The target was the bacterial toxin CcdB.

Target sequence: MDRRIMARYDVYEIQNSAIDFVLDIQADLLNHLKSTVVIPMVDKKHFDSEILEHLHPVINVNDQDYILVTTDLSAIPRSYLGACVCNIRKSHDLDITNALDFLFQGF

Starting minibinder sequence: SELERLIEKIERLLEKAQNASGEAQAKYILAIAFYFEEALAAEDEDDEEDRRMIRDIRDAILAVLDSLPGTTPEVELFKEALRSLN

Predicted complex (target, then binder):
């Protein structure tokens, strides 16, 4: 596995009242920056907003379903990241790239 | 090809970034970085045409970023990272 690929798609714990995990989508060439680009993941059972299919894919982490809230993509300090719990590239890369395509390209 | 499709996505975002400002422009630049990393992963490093396409889109990204007024430290670091690629 090329190390340039392995840095993205890590899922991290984060301390926040509404967010269970964040998905790191930062480009590997930018891994030295103090901030990183993340998408919040919230427990599907507690997600009470409208789910837009393809834009808000369901991601399974440790046998629980989470909503990837692609519209809330943002940059945060790396110091906010807790433990890395998994990498979801192999299981969900198409779901994630389709969500970003929908957000930025419109389909 | 997959690389060609990623480059087209980047080119569309470059146009949007040039015509945007503030938070919208910042989000387009973040998306450009994401798609460029996908393009690097899609590149066959032994294929001269793929290497040329990566070099050309990197240069196009830099040209647009250099043209933007009042850039942030994050954008300046992105430009530095792009210039460090061979």
């Amino acid at each position: 596995m090329d190390r340039r690929i392995m840095a993205r798609y890590d899922v991290y714990e984060i301390q926040n009242s509404a967010i269970d995990f964040v998905l790191d989508i930062q480009a590997d060439l930018l891994n030295h920056l103090k901030s990183t680009v993340v998408i919040p993941m919230v427990d599907k059972k507690h997600f009470d907003s409208e789910i837009l299919e393809h834009l808000h894919p369901v991601i399974n982490v440790n046998d629980q379903d989470y909503i990837l809230v692609t519209t809330d993509l943002s940059a945060i300090p790396r110091s906010y990241l807790g433990a890395c719990v998994c990498n979801i590239r192999k299981s969900h890369d198409l779901d994630i790239t389709n969500a970003l395509d929908f957000l930025f390209q419109g389909f | 090809s997959e690389l060609e499709r990623l480059i087209e996505k980047i080119e569309r975002l470059l146009e949007k970034a040039q015509n945007a400002s503030g938070e919208a422009q910042a989000k387009y630049i973040l998306a450009i970085a994401f798609y460029f990393e996908e393009a690097l992963a899609a590149e066959d490093e032994d294929d001269e045409e793929d290497r040329r396409m990566i070099r050309d889109i990197r240069d196009a990204i830099l040209a647009v970023l250099d043209s933007l007024p009042g850039t942030t430290p994050e954008v300046e670091l992105f430009k530095e990272a792009l210039r460090s690629l061979n």

All structures and binding outcomes described here were computed predictions, not measurements.

The first mutant was Ala31Arg + Phe78Asp. Neither original residue had assignable contacts, because the starting design, the initial baseline, could not be placed reliably on the target. Predicted affinity went down. The mutant also lacked a dependable placement, so contacts could not explain the decline.

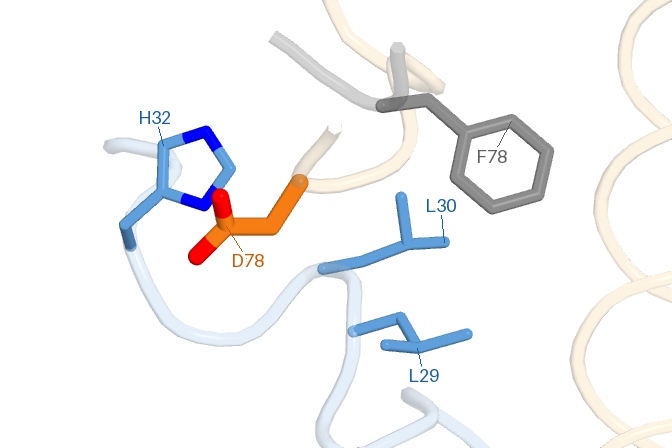
Phe78Asp is shown with the old side chain gray, the new one orange, and target Leu29, Leu30 and His32 blue. Each close-up shows one of several predicted models, with close polar atoms joined by dashes; the discussion ignores those that don't recur across predictions.

Arg12His + Tyr28Leu + Phe34Met was made on the same unplaced baseline. The modelled interface was plausibly more stable, and this mutant became the baseline. A defined complex emerged: Met34 lay against target Arg8, Ile25 and Phe104, Leu28 met target Phe107, and His12 grazed target Gln105. Aliphatic side chains may have fitted better than rigid rings, although no substitution was tested alone.

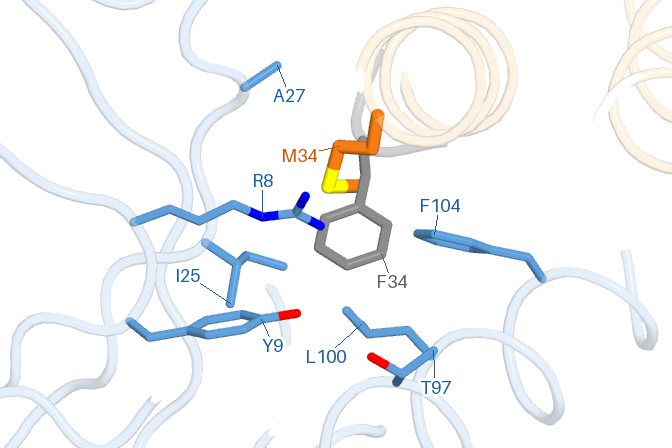
Phe34Met is shown among target Arg8, Ile25, Ala27, Leu100 and Phe104.

Arg5Lys + Lys27Leu + Glu37Ala followed. Arg5 had no persistent partner, Lys27 touched target Phe107, and Glu37 lay along target loop residues 27–29, hydrogen-bonding to the backbone at Asp28 and Leu29. The mutant was predicted to be strongly affinity-lowering. No reliable complex remained, perhaps because alanine could not accept those hydrogen bonds as a carboxylate could.

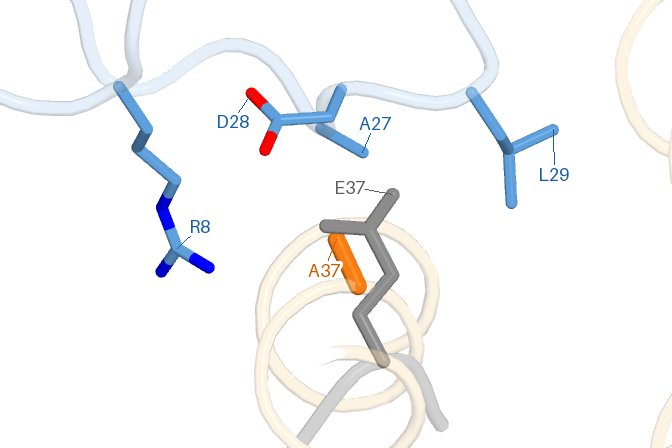
Glu37Ala is shown beside target Arg8, Ala27, Asp28 and Leu29.

Lys9Met + Lys27Leu + Leu77Ile replaced, respectively, a salt bridge to target Asp101, a contact with target Phe107, and packing against target Leu30 and Leu33. With these substitutions, binding was expected to be better, and all were kept. Met9 rested on target Phe104 and Gln105, Leu27 reached target Leu73, and Ile77 retained both partners. Binder Tyr35 gained hydrogen bonds to the target backbone at Leu100 and Asp101. Added nonpolar packing probably outweighed the lost charge pair.

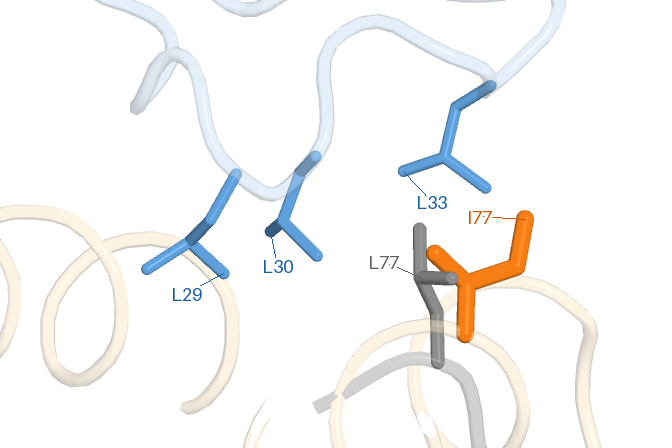
Leu77Ile is shown with target Leu29, Leu30 and Leu33.

Met9Lys + Ile10Val altered helix 1, where Met9 touched target Phe104 and Gln105 and Ile10 had no lasting target contact. The prediction left the binder holding less tightly. Lys9 restored the salt bridge to target Asp101 but left Phe104, suggesting that covering the ring mattered more, though Val10 might also have contributed.

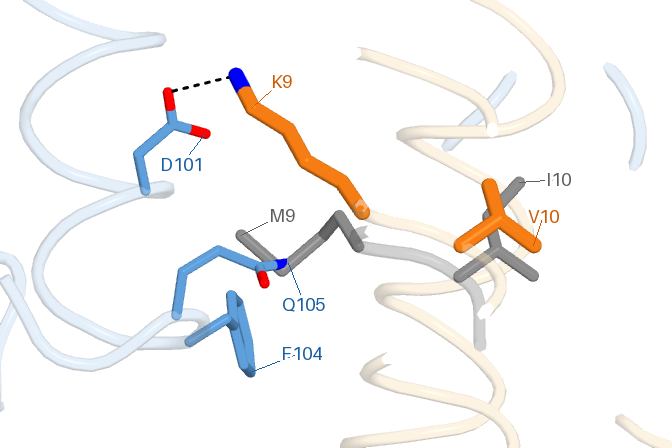
Met9Lys + Ile10Val is shown with target Asp101, Phe104 and Gln105.

Leu30Gln + Glu38Asp changed helix 2, where binder Leu30 touched target Val37 and Glu38 paired with target Arg8. Modelled as a likely better binder, this mutant became the baseline. Gln30 packed against target Leu30 and Val37 and hydrogen-bonded to target Gln26, while binder Asp38 and Glu37 both formed salt bridges with target Arg8. This richer polar network may explain the gain.

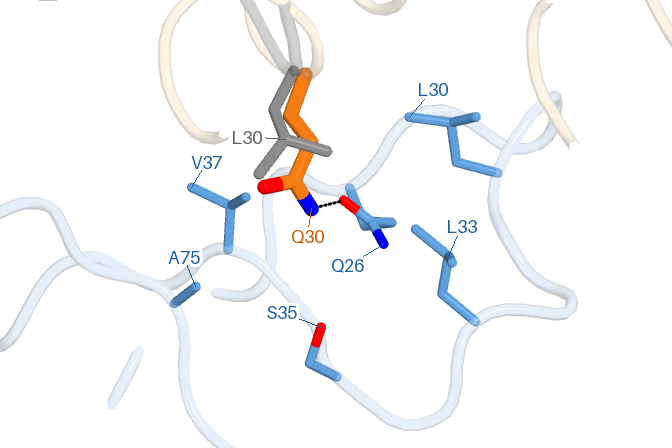
Leu30Gln is shown among target Gln26, Leu30 and Val37.

Gln30Glu + Ala31Tyr + Ile77Phe replaced that glutamine, an alanine against target Phe104, and an isoleucine against target Leu30, His32 and Leu33. Predicted affinity fell sharply. The binder no longer had a clear position, possibly because the new rings crowded closely packed sites or the added charge was poorly accommodated.

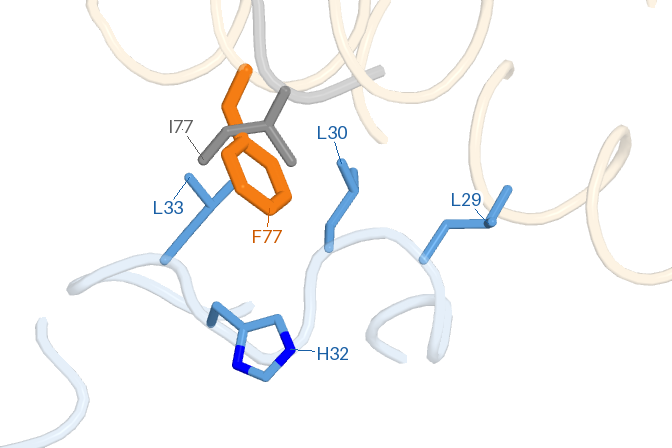
Ile77Phe is shown beside target Leu29, Leu30, His32 and Leu33.

Leu28Val + Asp38Arg + Glu74Leu changed residues that contacted target Phe107, Arg8 and Leu33, respectively. The computed interface was plausibly as stable as before, and the baseline was retained. Val28 still touched target Phe107, Leu74 met target Leu30 and Leu33, and Arg38 reached target Thr97 and Asp101. Its new salt bridge to that aspartate may have offset those lost with target Arg8.

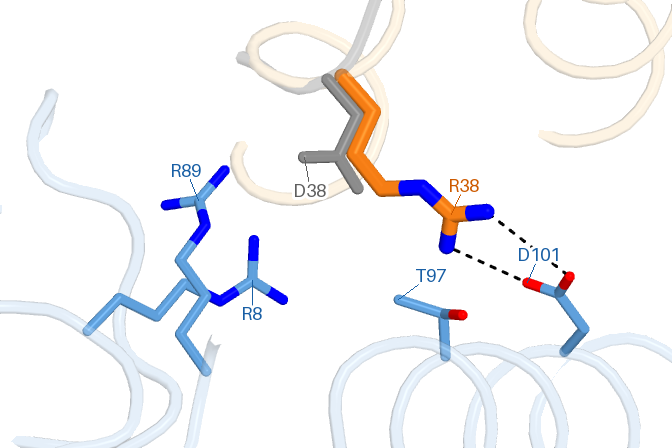
Asp38Arg is shown with target Arg8, Arg89, Thr97 and Asp101.

Next came Tyr35Phe + Glu37Gln + Ala81Thr. Tyr35 hydrogen-bonded to target Leu100 and Asp101, Glu37 held target Arg8 and the Asp28–Leu29 backbone, and Ala81 brushed target Leu29. The prediction classed this mutant as severely affinity-lowering. It had no trustworthy binding geometry, suggesting that the tyrosine hydroxyl, the glutamate charge or both mattered, although Thr81 could not be excluded.

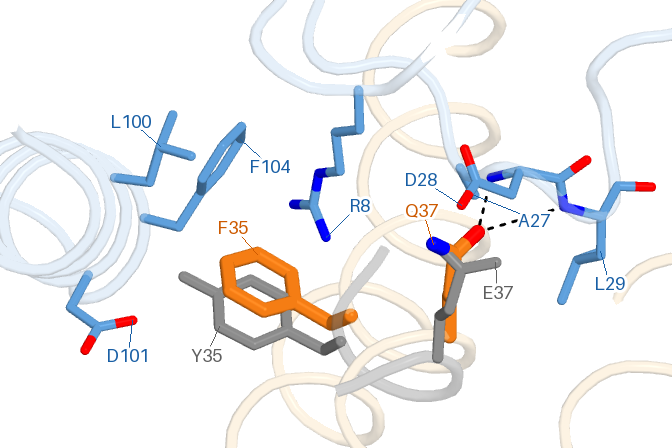
Tyr35Phe + Glu37Gln is shown with target Arg8, Asp28, Leu29, Leu100 and Asp101.

Leu28Val + Met34Trp + Glu37Trp again replaced the loop-binding glutamate, along with the leucine on target Phe107 and the methionine against target Ile25, Ala27 and Phe104. With these changes, binding was expected to be far poorer. No dependable complex formed in the model. Since Val28 had been tolerated in another combination, the bulky tryptophans were the likelier cause.

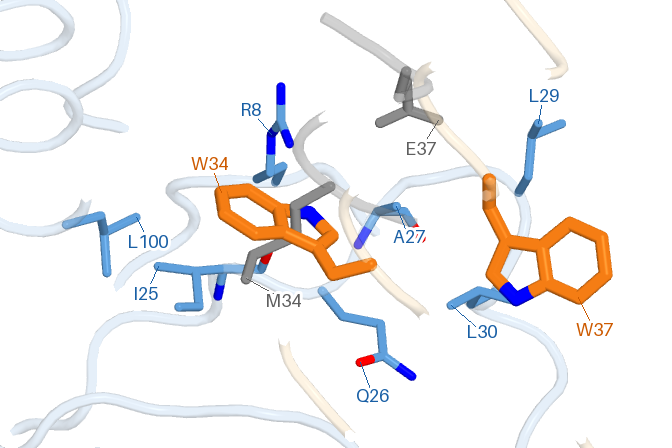
Met34Trp + Glu37Trp is shown among target Arg8, Ile25, Ala27 and Leu29.

Ala33Ser + Asp38Ser changed an alanine against target Leu30 and an aspartate paired with target Arg8. As modelled, the mutant probably bound much less tightly. Ser33 kept its contact, but Ser38 scarcely reached the arginine. Unlike the earlier Arg38, it offered no replacement salt bridge, and a hydroxyl at position 33 may also have suited the neighbouring leucine poorly.

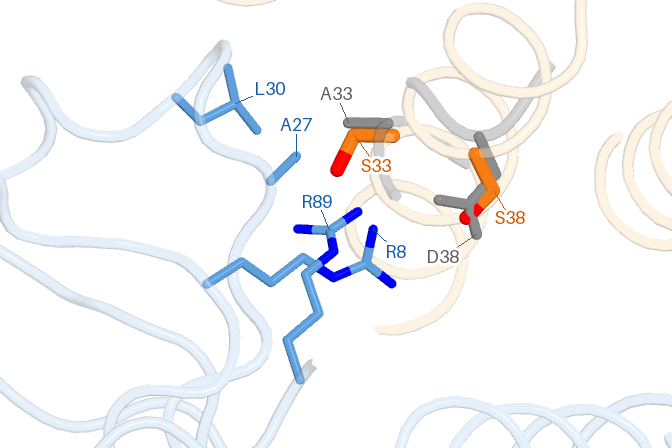
Ala33Ser + Asp38Ser is shown with target Arg8, Ala27, Leu30 and Arg89.

Met9Arg + Phe78Leu replaced the methionine on target Phe104 and Gln105 and a ring against target Leu30. The result was predicted to be a poorer binder than the baseline. Leu78 preserved its contact, while Arg9 paired with target Asp101 and left Phe104. Again, a salt bridge seemed an inadequate exchange for nonpolar packing, and hydrogen bonds from binder His12, Gln30 and Tyr35 were also lost.

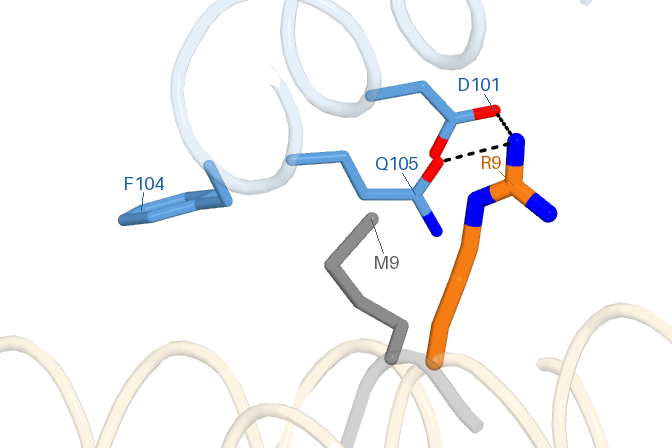
Met9Arg is shown beside target Asp101, Phe104 and Gln105.

Met9Lys + Leu28Lys + Gln30Leu altered residues whose partners included target Phe104, Phe107 and Gln26, respectively. Computed affinity dropped steeply. Lys9 bridged to target Asp101, Lys28 found no stable partner, and binder Leu30 touched only target Val37. Withdrawal from both target rings, together with the lost glutamine hydrogen bond, offered a likely explanation.

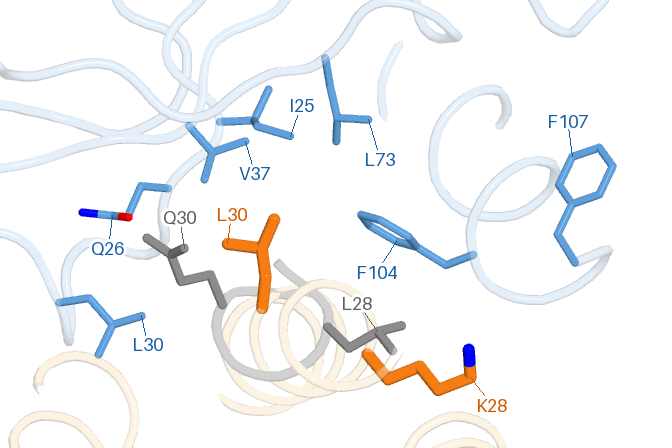
Leu28Lys + Gln30Leu is shown with target Gln26, Val37, Phe104 and Phe107.

Glu74Ala + Phe78Trp changed helix 4, where Glu74 touched target Leu33 and Phe78 touched target Leu30. The modelled interface was plausibly much less stable. The binder could not be positioned with confidence. Tryptophan may have been too large beside this leucine-rich loop, but its effect was inseparable from that of shortening Glu74.

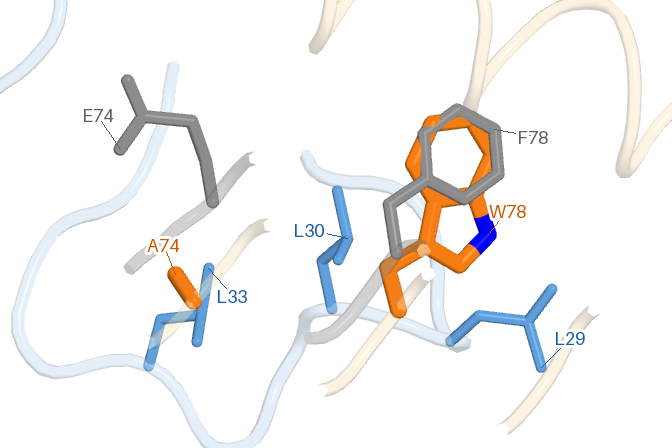
Glu74Ala + Phe78Trp is shown beside target Leu29, Leu30 and Leu33.

Leu13Ile + Lys79Glu replaced a helix 1 leucine against target Phe104 and a helix 4 lysine without consistent target contact. The mutant was predicted to be affinity-enhancing and became the baseline. Ile13 stayed on target Phe104, now joined by binder Leu28, while Glu79 found no steady target partner. Packing around the ring may have improved, though the contacts did not establish which substitution helped.

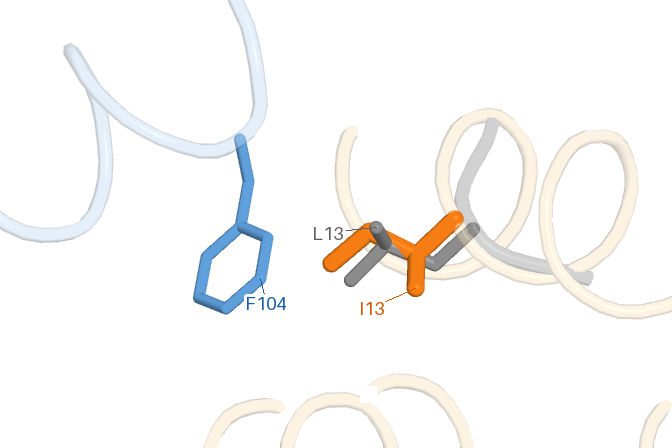
Leu13Ile is shown with target Phe104.

Met9Thr + Phe36Trp + Asp38Phe changed the methionine on target Phe104 and Gln105, a ring skimming target Leu29, and the aspartate paired with target Arg8. With these substitutions, binding was expected to be much poorer. No credible placement survived, perhaps because threonine lacked methionine's reach and phenylalanine could form no salt bridge.

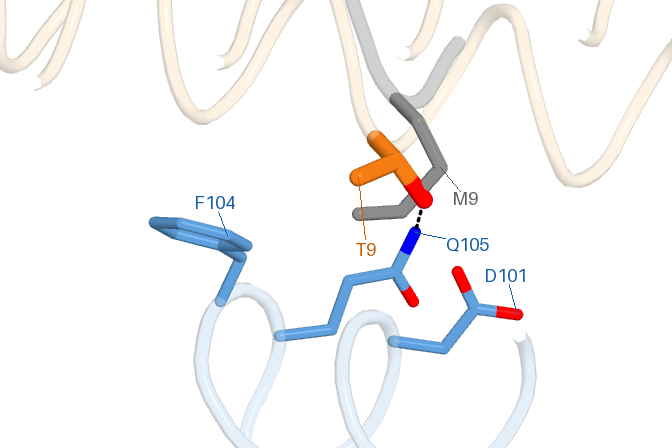
Met9Thr is shown with target Asp101, Phe104 and Gln105.

Glu8Gly + Glu80Val + Ser84Ala changed positions in helices 1 and 4 that made no sustained target contact. In the prediction, the binder held about as tightly, and the baseline was unchanged. The new residues likewise stayed off the target, which probably explained their small effect.

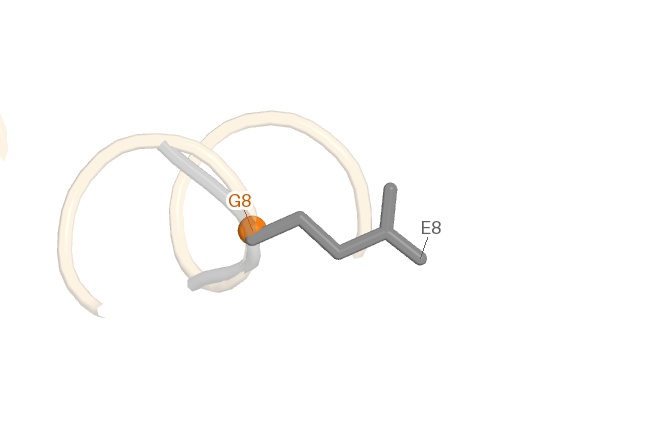
Glu8Gly is shown with no target residue near enough to draw.

The best design was therefore the one obtained with Leu13Ile + Lys79Glu. Relative to the start, it carried Lys9Met + Arg12His + Leu13Ile + Lys27Leu + Tyr28Leu + Leu30Gln + Phe34Met + Glu38Asp + Leu77Ile + Lys79Glu. Its interface was confidently modelled and its predicted binding far better.

Final sequence: SELERLIEMIEHILEKAQNASGEAQALLIQAIAMYFEDALAAEDEDDEEDRRMIRDIRDAILAVLDSLPGTTPEVEIFEEALRSLN

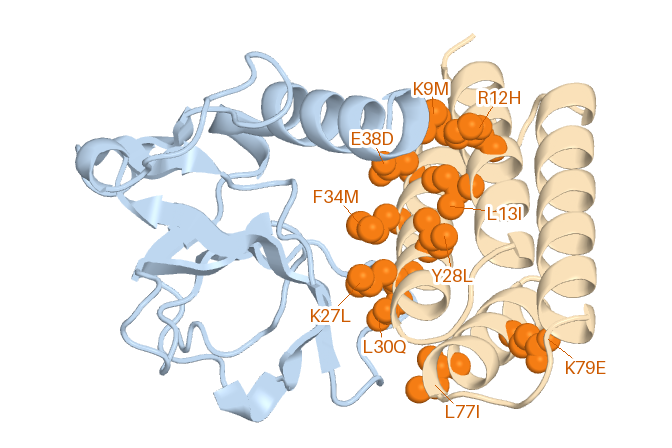
The final complex is shown with the target pale blue, the binder pale orange, and side chains differing from the start as orange spheres.

Overall, the predictions favored nonpolar coverage of CcdB around a polar network on binder helix 2. Binder Met9, Ile13, Leu28, Ala31 and Tyr35 surrounded target Phe104, while binder Ala33, Ile77, Phe78 and Ala81 covered the target's Leu29–Leu33 loop. Aliphatic side chains also suited binder positions 27, against target Val37 and Leu73, and 34, against target Ile25.

The favored polar residues were Gln30 for target Gln26, Tyr35 for target Asp101, Glu37 for target Arg8 and the loop backbone, and a residue at 38 able to form a salt bridge. Because substitutions came in groups, these preferences remained inferences. The predictions argued against combinations that put positive charge at binder position 9 or 28, replaced Glu37, left position 38 uncharged, or introduced larger aromatic side chains at 31, 34, 77 or 78.